The target is a protein annotated as S23 ribosomal protein, from the bacterial candidate phyla. The binding site is a mostly helical surface, with a hydrophobic patch flanked by charged side chains.

Target sequence: MLGKVKDVYLLWHSFRNTIPKTQRYSLGQKVDDLFAETIEAIATAAFLTRDQKIPYVRRAIQKVDVLKIFLMILWEAQALDNKKYIALSLPIDEIGTNLGGWSGQLTKQNSPQNRGEK

The binder is a nanobody, starting from this sequence: QWQLVESGGGLVQAGGSLRLSCTASGFTHIILVMGWYRQTAGNEREWVAFITLGGSTSYADSVKGRFTISRDNAKNTVYLQMNSLKPEDTAVYYCAAVTSVYDLDIHWGQGTPVTVSS

Folding the sequences together gives this model.
């Protein structure tokens, strides 16, 4: 999952110079920040023990949700063409699905019945 | 093919201080989160502290106010300053890291023993 986020971020970075300067340093910068924050949240969740991961997985989900919205706005503003938008949005949707699955699995694993012996 | 090398462990009296170091040698990867776990005999490793590439720090409740984590990015080194040590802090201390090339996996050092005598 972390490697997939990194690869999509590198793809976004390769498109950065094609974005008009008026969006590049405003909404484009926010997209950069959201990718970096998503990576940091996932890496922090990976570092922590199972019972402490959920807040950081949820943070990553929130960042991915905002990221999807900003990419859609760049596309509607014609700063990303259809091909670039699809190339970014498909793997980002998959990352969001994987994060949701991870959150659900952690919730099940961290229940009192599954955390320890009786 | 890189590794985490801990140093600075040893024997110290209660109320004393130690400074642990961990250096990532033979590298080139970006290290997203570095930090420390500790383990007592017969128990699972427990998280102690972490620091992110962005400089965010967090501590386990049992060490807050006594331990300080810091990072020297030029040396790929993380430090754990341990003050006001208690016999309960006796453990093997492990350096741990999450990198962009090892998705969700923690890389571990070999461990450095710390003994706090009363």
């Amino acid at each position: 999952m972390l490697g997939k986020v990194k690869d999509v971020y590198l793809l976004w970075h390769s498109f950065r110079n094609t974005i008009p300067k008026t969006q590049r340093y405003s909404l484009g910068q926010k997209v950069d920040d959201l990718f970096a924050e998503t990576i940091e949240a996932i890496a922090t969740a990976a570092f922590l023990t199972r019972d402490q991961k959920i807040p950081y997985v949820r943070r990553a989900i929130q960042k991915v949700d905002v990221l999807k919205i900003f990419l859609m706005i760049l596309w509607e503003a014609q700063a990303l063409d259809n091909k670039k938008y699809i190339a970014l949005s498909l793997p980002i949707d998959e990352i969001g699905t994987n994060l949701g699955g991870w959150s659900g699995q952690l919730t099940k694993q961290n229940s009192p019945q599954n955390r320890g012996e009786k | 093919q890189w590794q985490l090398v801990e140093s600075g462990g040893g024997l110290v009296q209660a109320g004393g201080s130690l400074r642990l170091s961990c250096t990532a040698s033979g590298f080139t990867h970006i290290i997203l989160v570095m930090g420390w776990y500790r383990q007592t005999a017969g128990n699972e490793r427990e998280w102690v502290a972490f620091i992110t590439l962005g400089g965010s720090t967090s501590y386990a409740d049992s060490v807050k106010g006594r331990f300080t984590i810091s990072r020297d990015n030029a040396k790929n080194t993380v430090y754990l300053q341990m003050n006001s040590l208690k016999p309960e802090d006796t453990a093997v201390y492990y350096c741990a890291a999450v990198t962009s090339v090892y998705d969700l996996d923690i890389h571990w050092g070999q461990g450095t023993p710390v003994t706090v005598s009363s």

Every structure and outcome here comes from a prediction model, so treat them as reasonable guesses rather than measurements. Numbering runs sequentially along each chain, not by an antibody scheme.

At the start, the target's Phe47 is surrounded by binder residues from the framework and all three binding loops, CDR1 to CDR3. Each trial changes the binder and is compared with the reference, the best design so far.

## Trial 1: Leu32Phe and Phe50Trp

Leu32 in CDR1 touches target Leu2, Ile39 and Ala43, while Phe50 in CDR2 covers target Thr44, Phe47 and Leu48. Is it true that enlarging both leaves predicted binding about equal?

No, it is far worse, and the model cannot place the binder confidently. The larger rings may crowd a close fit.

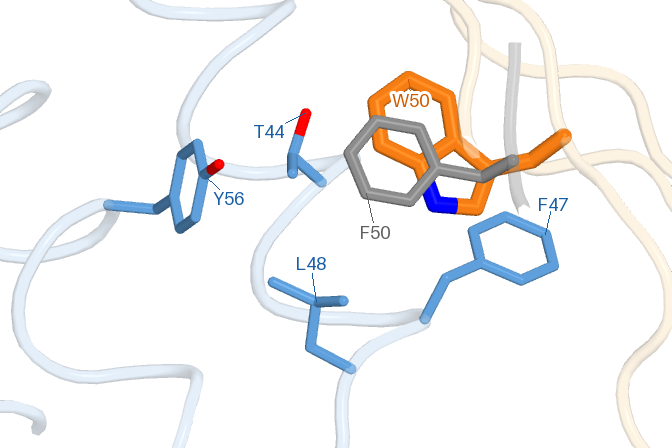
Phe50Trp beside target Thr44, Phe47 and Leu48, with the old side chain gray, the new one orange and target residues blue. Throughout, dashed lines are the polar contacts of just the one model drawn; the text counts only contacts that most of the models share.

## Trial 2: Tyr102Asn and Asp103Ser

In CDR3, Tyr102 has no lasting contact, and Asp103 hydrogen-bonds to the backbone of target Met1 and Leu2. Does this variant hold on more tightly?

The prediction says yes, and it becomes the reference. Ser103 lets go, but Asn102 bonds to the target backbone from Met1 to Gly3, and the backbone of binder Ser100 bonds to target Lys6. The loop seems better anchored this way.

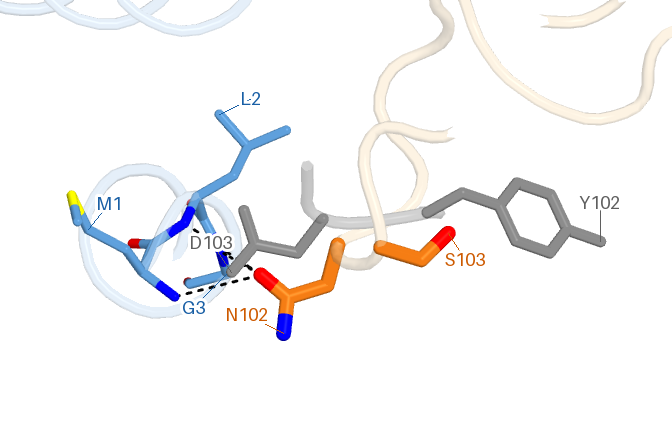
Tyr102Asn and Asp103Ser near target Met1, Leu2 and Gly3.

## Trial 3: Ala97Met and Ile106Met

Also in CDR3, Ala97 grazes target Phe47 and Ile106 rests against it. Would two methionines bind better or worse?

Worse, in the model. Both keep those contacts, but binder Ser100 and Asn102 lose their bonds to target Lys6 and Gly3, respectively. The longer side chains may shift the loop.

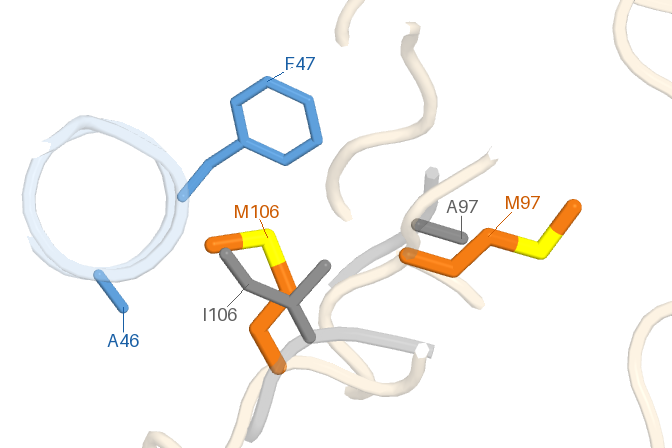
Ile106Met and Ala97Met near target Ala46 and Phe47.

## Trial 4: Gly54Arg and Val101Trp

Gly54 in CDR2 offers a backbone hydrogen bond to target Glu40, and Val101 in CDR3 brushes target Leu2. Do these changes make a better binder?

No, the model predicts a worse one. Arg54 trades the backbone bond for a salt bridge to Glu40, Trp101 hardly reaches the target, and binder Ser100 and Leu104 lose contacts. The new charge pair apparently cannot cover the losses.

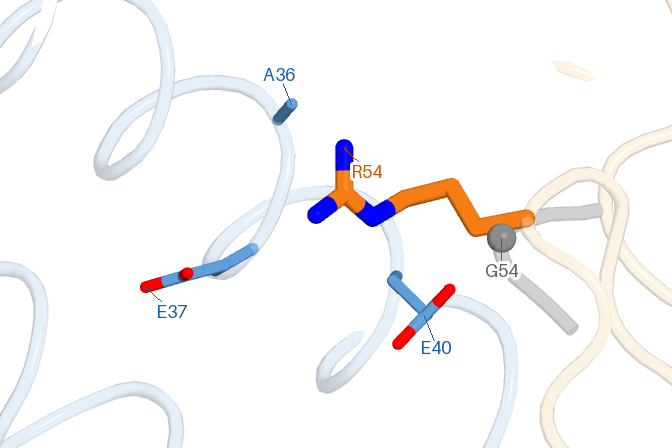
Gly54Arg beside target Ala36, Glu37 and Glu40.

## Trial 5: Ser58Arg and Val98Ser

Ser58 in CDR2 just reaches target Tyr56, while Val98 in CDR3 sits against target Ala43, Ala46 and Phe47. Variant and reference should bind about equally: true or false?

False: predicted binding is much worse, with no reliable placement. Serine probably leaves the hydrophobic patch poorly covered, though the bulky arginine could also contribute.

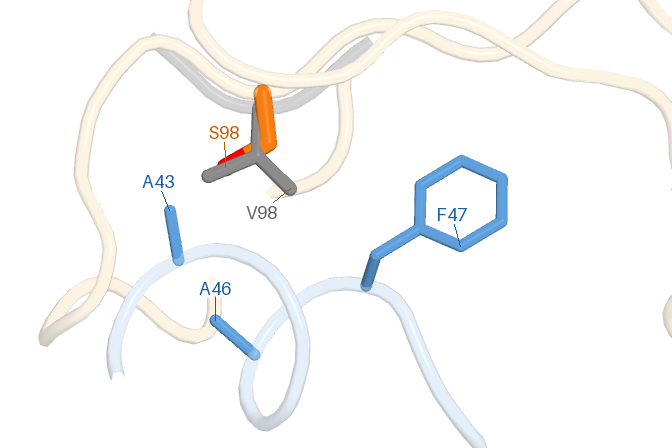
Val98Ser laid onto the reference pose, with target Ala43, Ala46 and Phe47.

## Trial 6: Val33Thr and Phe50Asn

Val33 in CDR1 touches target Ala43 and Phe47, and Phe50 spans target Thr44, Phe47, Leu48 and Tyr56. Do polar replacements tighten the grip?

Seemingly not: the modelled grip loosens sharply, and the binder's position becomes uncertain. Burying polar groups against a greasy surface is costly, which may be the trouble here.

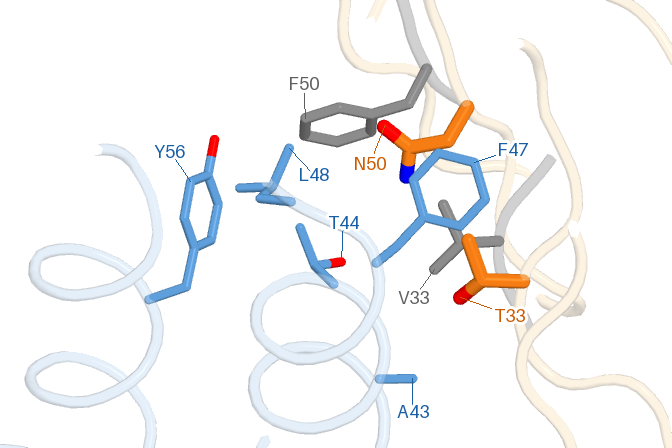
Phe50Asn and Val33Thr with target Ala43, Thr44, Phe47, Leu48 and Tyr56.

## Trial 7: Phe50Val and Ala96Phe

Phe50 and CDR3's Ala96 both contact target Phe47. Would binding be better or worse with the ring moved from one position to the other?

Far worse, by the prediction, which finds no convincing complex. Valine may leave a hole while the new ring crowds a space suited to alanine.

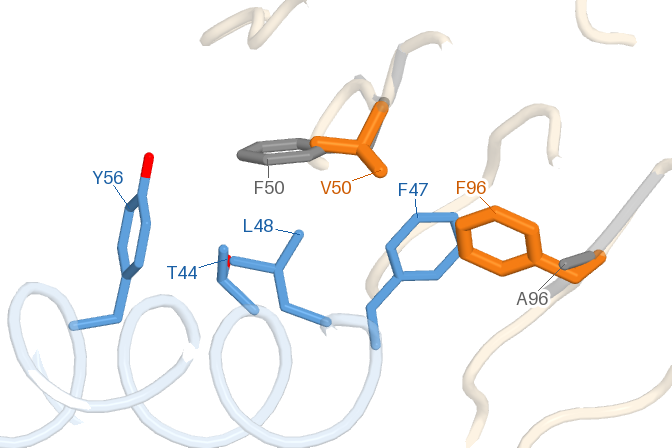
Phe50Val and Ala96Phe overlaid on the reference pose, near target Thr44, Phe47 and Leu48.

## Trial 8: Met34Trp and Gly35Phe

Both CDR1 residues make only glancing contact with target Phe47. Do aromatic side chains here improve the binder?

No, it is predicted to be much worse, and no dependable pose emerges. Light contact need not mean spare room, and these rings may disrupt the interface or the nanobody's own fold.

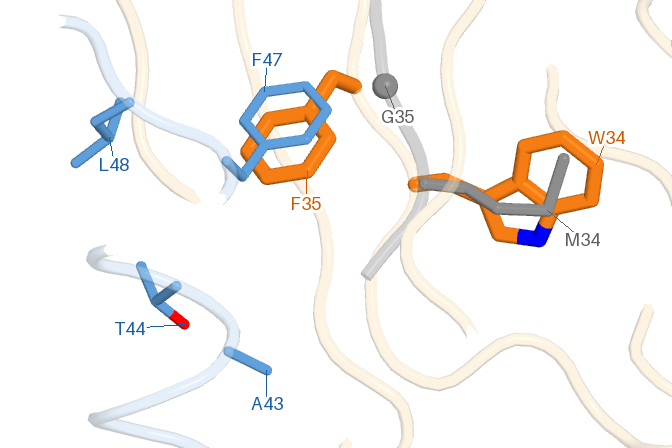
Gly35Phe and Met34Trp laid onto the reference pose, near target Phe47 and Leu48.

## Trial 9: Val33Met and Thr52Tyr

Val33 meets target Ala43 and Phe47, and Thr52 in CDR2 hydrogen-bonds to target Glu40. Is it fair to expect about equal binding?

No, computed binding falls steeply, leaving no trustworthy contacts to read. Tyrosine probably cannot reproduce threonine's short-range bond, and methionine may be too long.

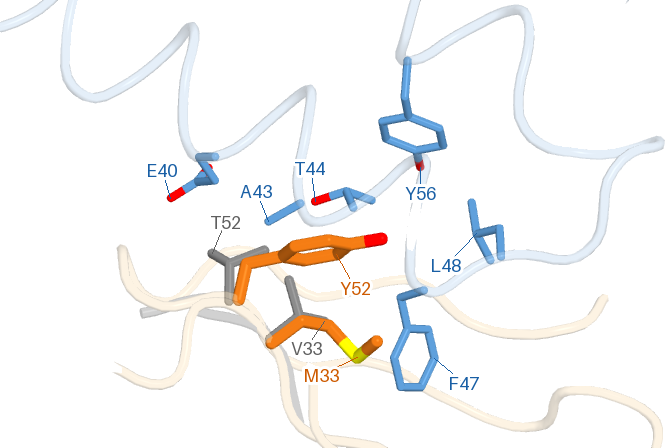
Thr52Tyr and Val33Met overlaid on the reference pose, with target Glu40, Ala43 and Phe47.

## Trial 10: Gly54Ser and Asn102Asp

Gly54 bonds through its backbone to target Glu40, and Asn102 bonds to the backbone of the target's first residues. Does this variant hold on more tightly?

Yes, according to the model, and it becomes the reference. Ser54 keeps the backbone bond and adds one from its hydroxyl to Glu40. Asp102 gives up asparagine's bonds, lies against target Gly3 and forms a salt bridge with target Lys6. Each plausibly complements a charge on the target, though their contributions cannot be separated.

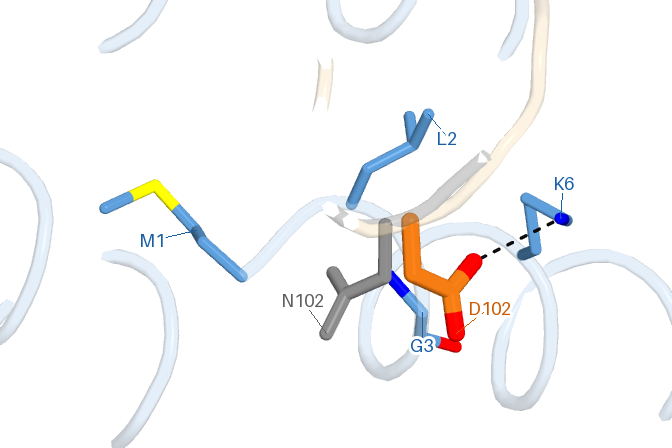
Asn102Asp beside target Met1, Leu2, Gly3 and Lys6.

## Trial 11: Ile31Pro and Asp102Tyr

Ile31 in CDR1 has no consistent target contact, while Asp102 pairs with target Lys6. Would these changes help or hurt?

They hurt predicted binding badly. Tyr102 hydrogen-bonds to Lys6 and binder Val101 gains contacts, but the salt bridge goes, as does binder Leu32's contact with target Ile39. Proline stays off the target yet may distort CDR1, compounding the lost charge.

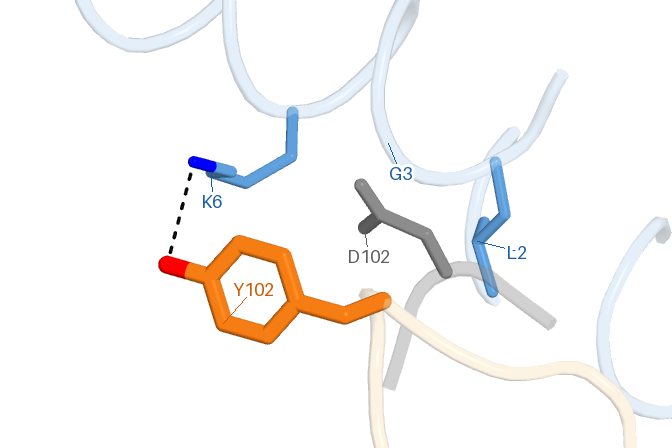
Asp102Tyr near target Leu2, Gly3 and Lys6.

## Trial 12: Ser58Gly and Val101Ser

Ser58 skims target Tyr56, and Val101 skims target Leu2. Does trimming both make a better binder?

Yes, in the prediction, and this is the new reference. Gly58 makes no stable contact, and Ser101 only brushes target Leu2 and Lys6. The contacts do not explain the gain.

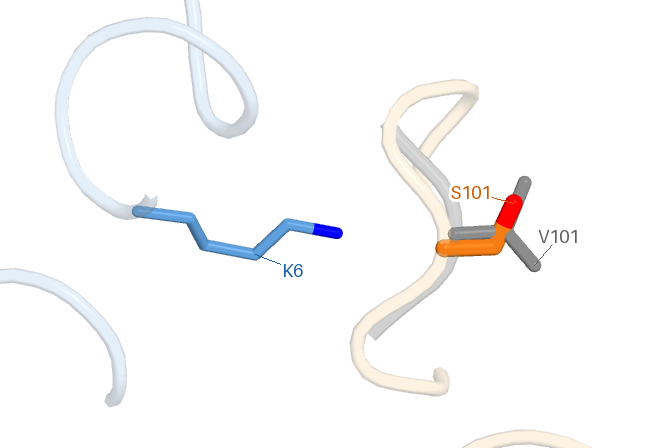
Val101Ser beside target Lys6.

## Trial 13: Gly35Trp and Asp102Glu

Gly35 lies just within reach of target Phe47, and Asp102 meets target Gly3 and Lys6. True or false: binding should stay about the same?

False: it is predicted to be far worse, with no clear docking arrangement. Glutamate keeps the charge, so crowding by tryptophan is the likelier cause, echoing trial 8, though neither trial isolates position 35.

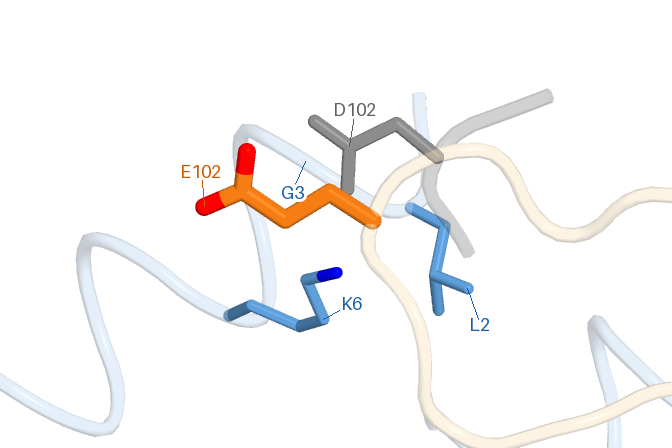
Asp102Glu laid onto the reference pose, with target Leu2, Gly3 and Lys6.

## Trial 14: Ser54Gln and Asp102Gln

Ser54 hydrogen-bonds to target Glu40, and Asp102 holds target Lys6. Do two glutamines grip more firmly?

Seemingly not: the computed grip loosens. Gln54 still touches Glu40 and Gln102 touches target Gly3, but those hydrogen bonds and the salt bridge disappear. Mere contact appears a poor substitute for matched polar groups.

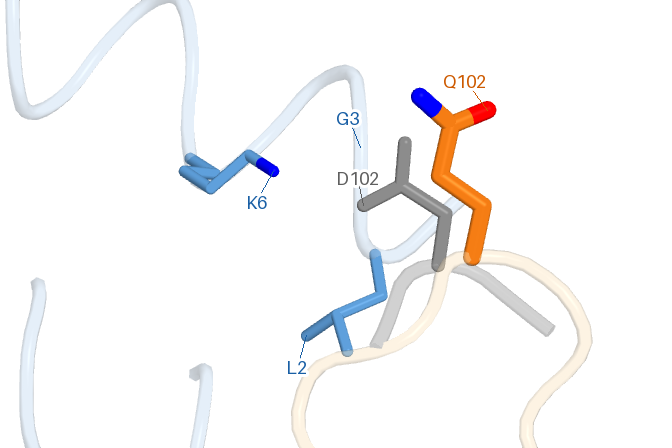
Asp102Gln near target Leu2, Gly3 and Lys6.

## Trial 15: Ser54Gly and Asp102Tyr

The same partners of target Glu40 and Lys6 now return to their starting identities. Would binding be better or worse?

Worse, the model suggests. Gly54 keeps only the backbone bond, while Tyr102 lies against target Gly3 and Lys6 and bonds to target Asp7. That apparently does not replace the serine hydroxyl and the negative charge.

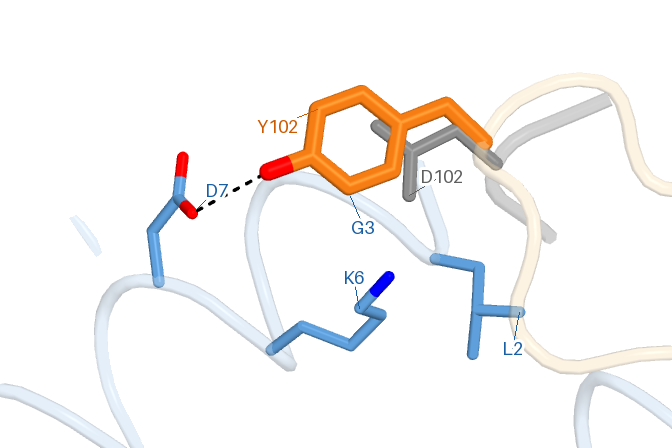
Asp102Tyr with target Gly3, Lys6 and Asp7.

## Trial 16: Val33Leu and Phe50Tyr

Both residues touch target Thr44 and Phe47, with Phe50 extending to target Leu48 and Tyr56. Do these conservative changes improve the binder?

No, predicted binding is worse. Leu33 keeps valine's contacts, but Tyr50 loses Tyr56, and contacts elsewhere are both gained and lost. Even modest extra bulk may nudge the nanobody out of its seat.

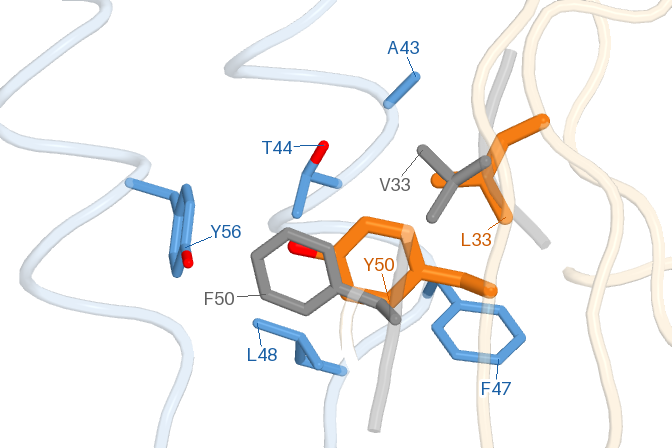
Phe50Tyr and Val33Leu beside target Thr44, Phe47, Leu48 and Tyr56.

## Trial 17: Leu32Tyr and Leu104Ile

Leu32 rests on target Ile39 and Ala43, and Leu104 in CDR3 on target Leu2, Ala43 and Ala46. Is it true that this variant should match the reference?

No, it is expected to bind worse. Tyr32 keeps leucine's partners, but Ile104 only grazes Ala46, and some framework contacts disappear. Isoleucine branches nearer the backbone and may fill this space less well.

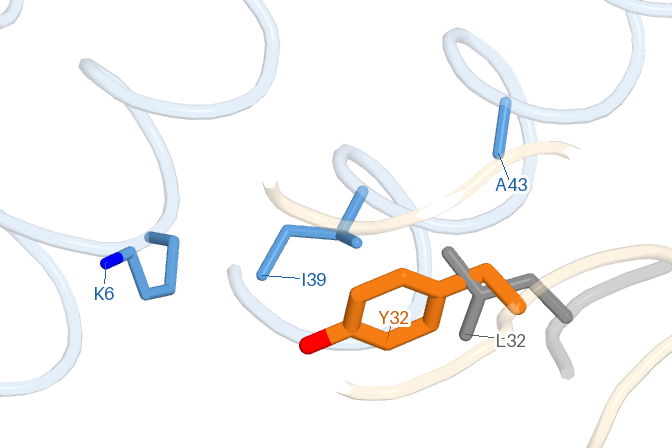
Leu32Tyr near target Lys6, Ile39 and Ala43.

## Trial 18: Ala96Ser and Leu104Phe

Ala96 touches target Phe47, and Leu104 bridges target Leu2, Ala43 and Ala46. Does this variant hold on more tightly?

Apparently not: its predicted hold weakens. Ser96 still meets Phe47, while Phe104 gains target Met1 and Ile42 but loses Ala43. A hydroxyl in greasy surroundings or an oversized ring could be responsible.

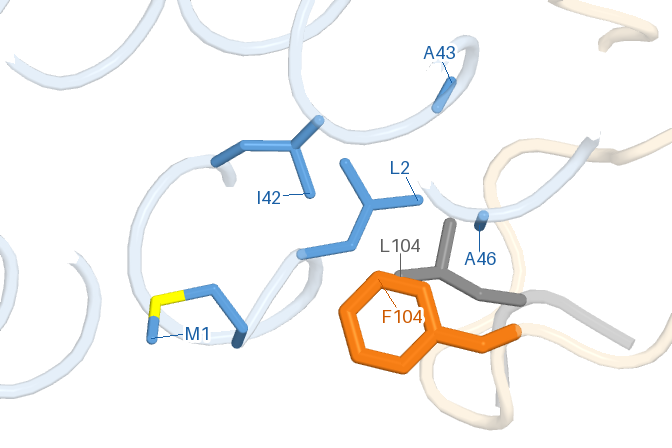
Leu104Phe among target Met1, Leu2, Ile42, Ala43 and Ala46.

## Trial 19: Leu32Thr and Leu53His

Leu32 covers target Ile39 and Ala43, while Leu53 in CDR2 scarcely meets target Glu40. Would the more polar pair bind better or worse?

Worse, as modelled. Thr32 keeps Ala43 but swaps Ile39 for Glu40, and His53 remains peripheral. Lost hydrophobic contact is a plausible cause.

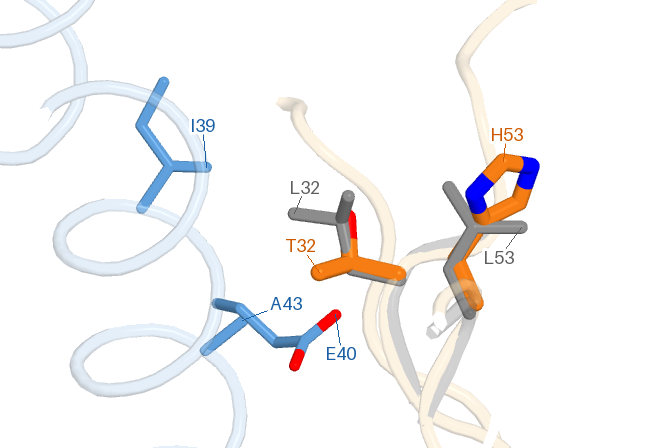
Leu32Thr and Leu53His beside target Ile39, Glu40 and Ala43.

## What this target wants

The best design is the trial 12 variant, with a confidently modelled interface and far better predicted binding than the start. It carries Gly54Ser, Ser58Gly, Val101Ser, Tyr102Asp and Asp103Ser.

Its sequence is: QWQLVESGGGLVQAGGSLRLSCTASGFTHIILVMGWYRQTAGNEREWVAFITLSGSTGYADSVKGRFTISRDNAKNTVYLQMNSLKPEDTAVYYCAAVTSSDSLDIHWGQGTPVTVSS

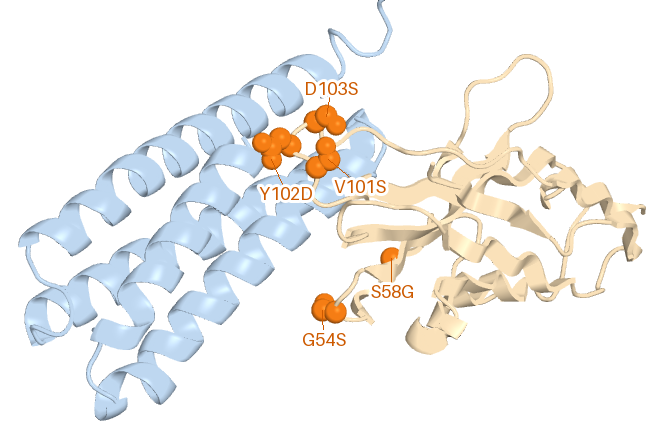
The final complex, with the target pale blue, the binder pale orange and side chains that differ from the start as orange spheres.

The predictions favor a snug, largely hydrophobic pocket around target Phe47, built from binder Val33, Tyr37, Trp47, Phe50, Ala96, Val98 and Ile106. Beside it, they favor leucines at binder positions 32 and 104 to cover the surface around target Ala43.

At the edges, they favor short polar side chains matched to the target's charges: binder Thr52 and Ser54 offering hydroxyls to target Glu40, and binder Asp102 pairing with target Lys6. Small residues suit binder positions 58, 101 and 103, for less obvious reasons.

They disfavor extra bulk or polarity in the pocket, large rings at binder position 35, long side chains at 54 and loss of the charge at 102. Because every trial pairs two changes, each of these preferences remains an inference.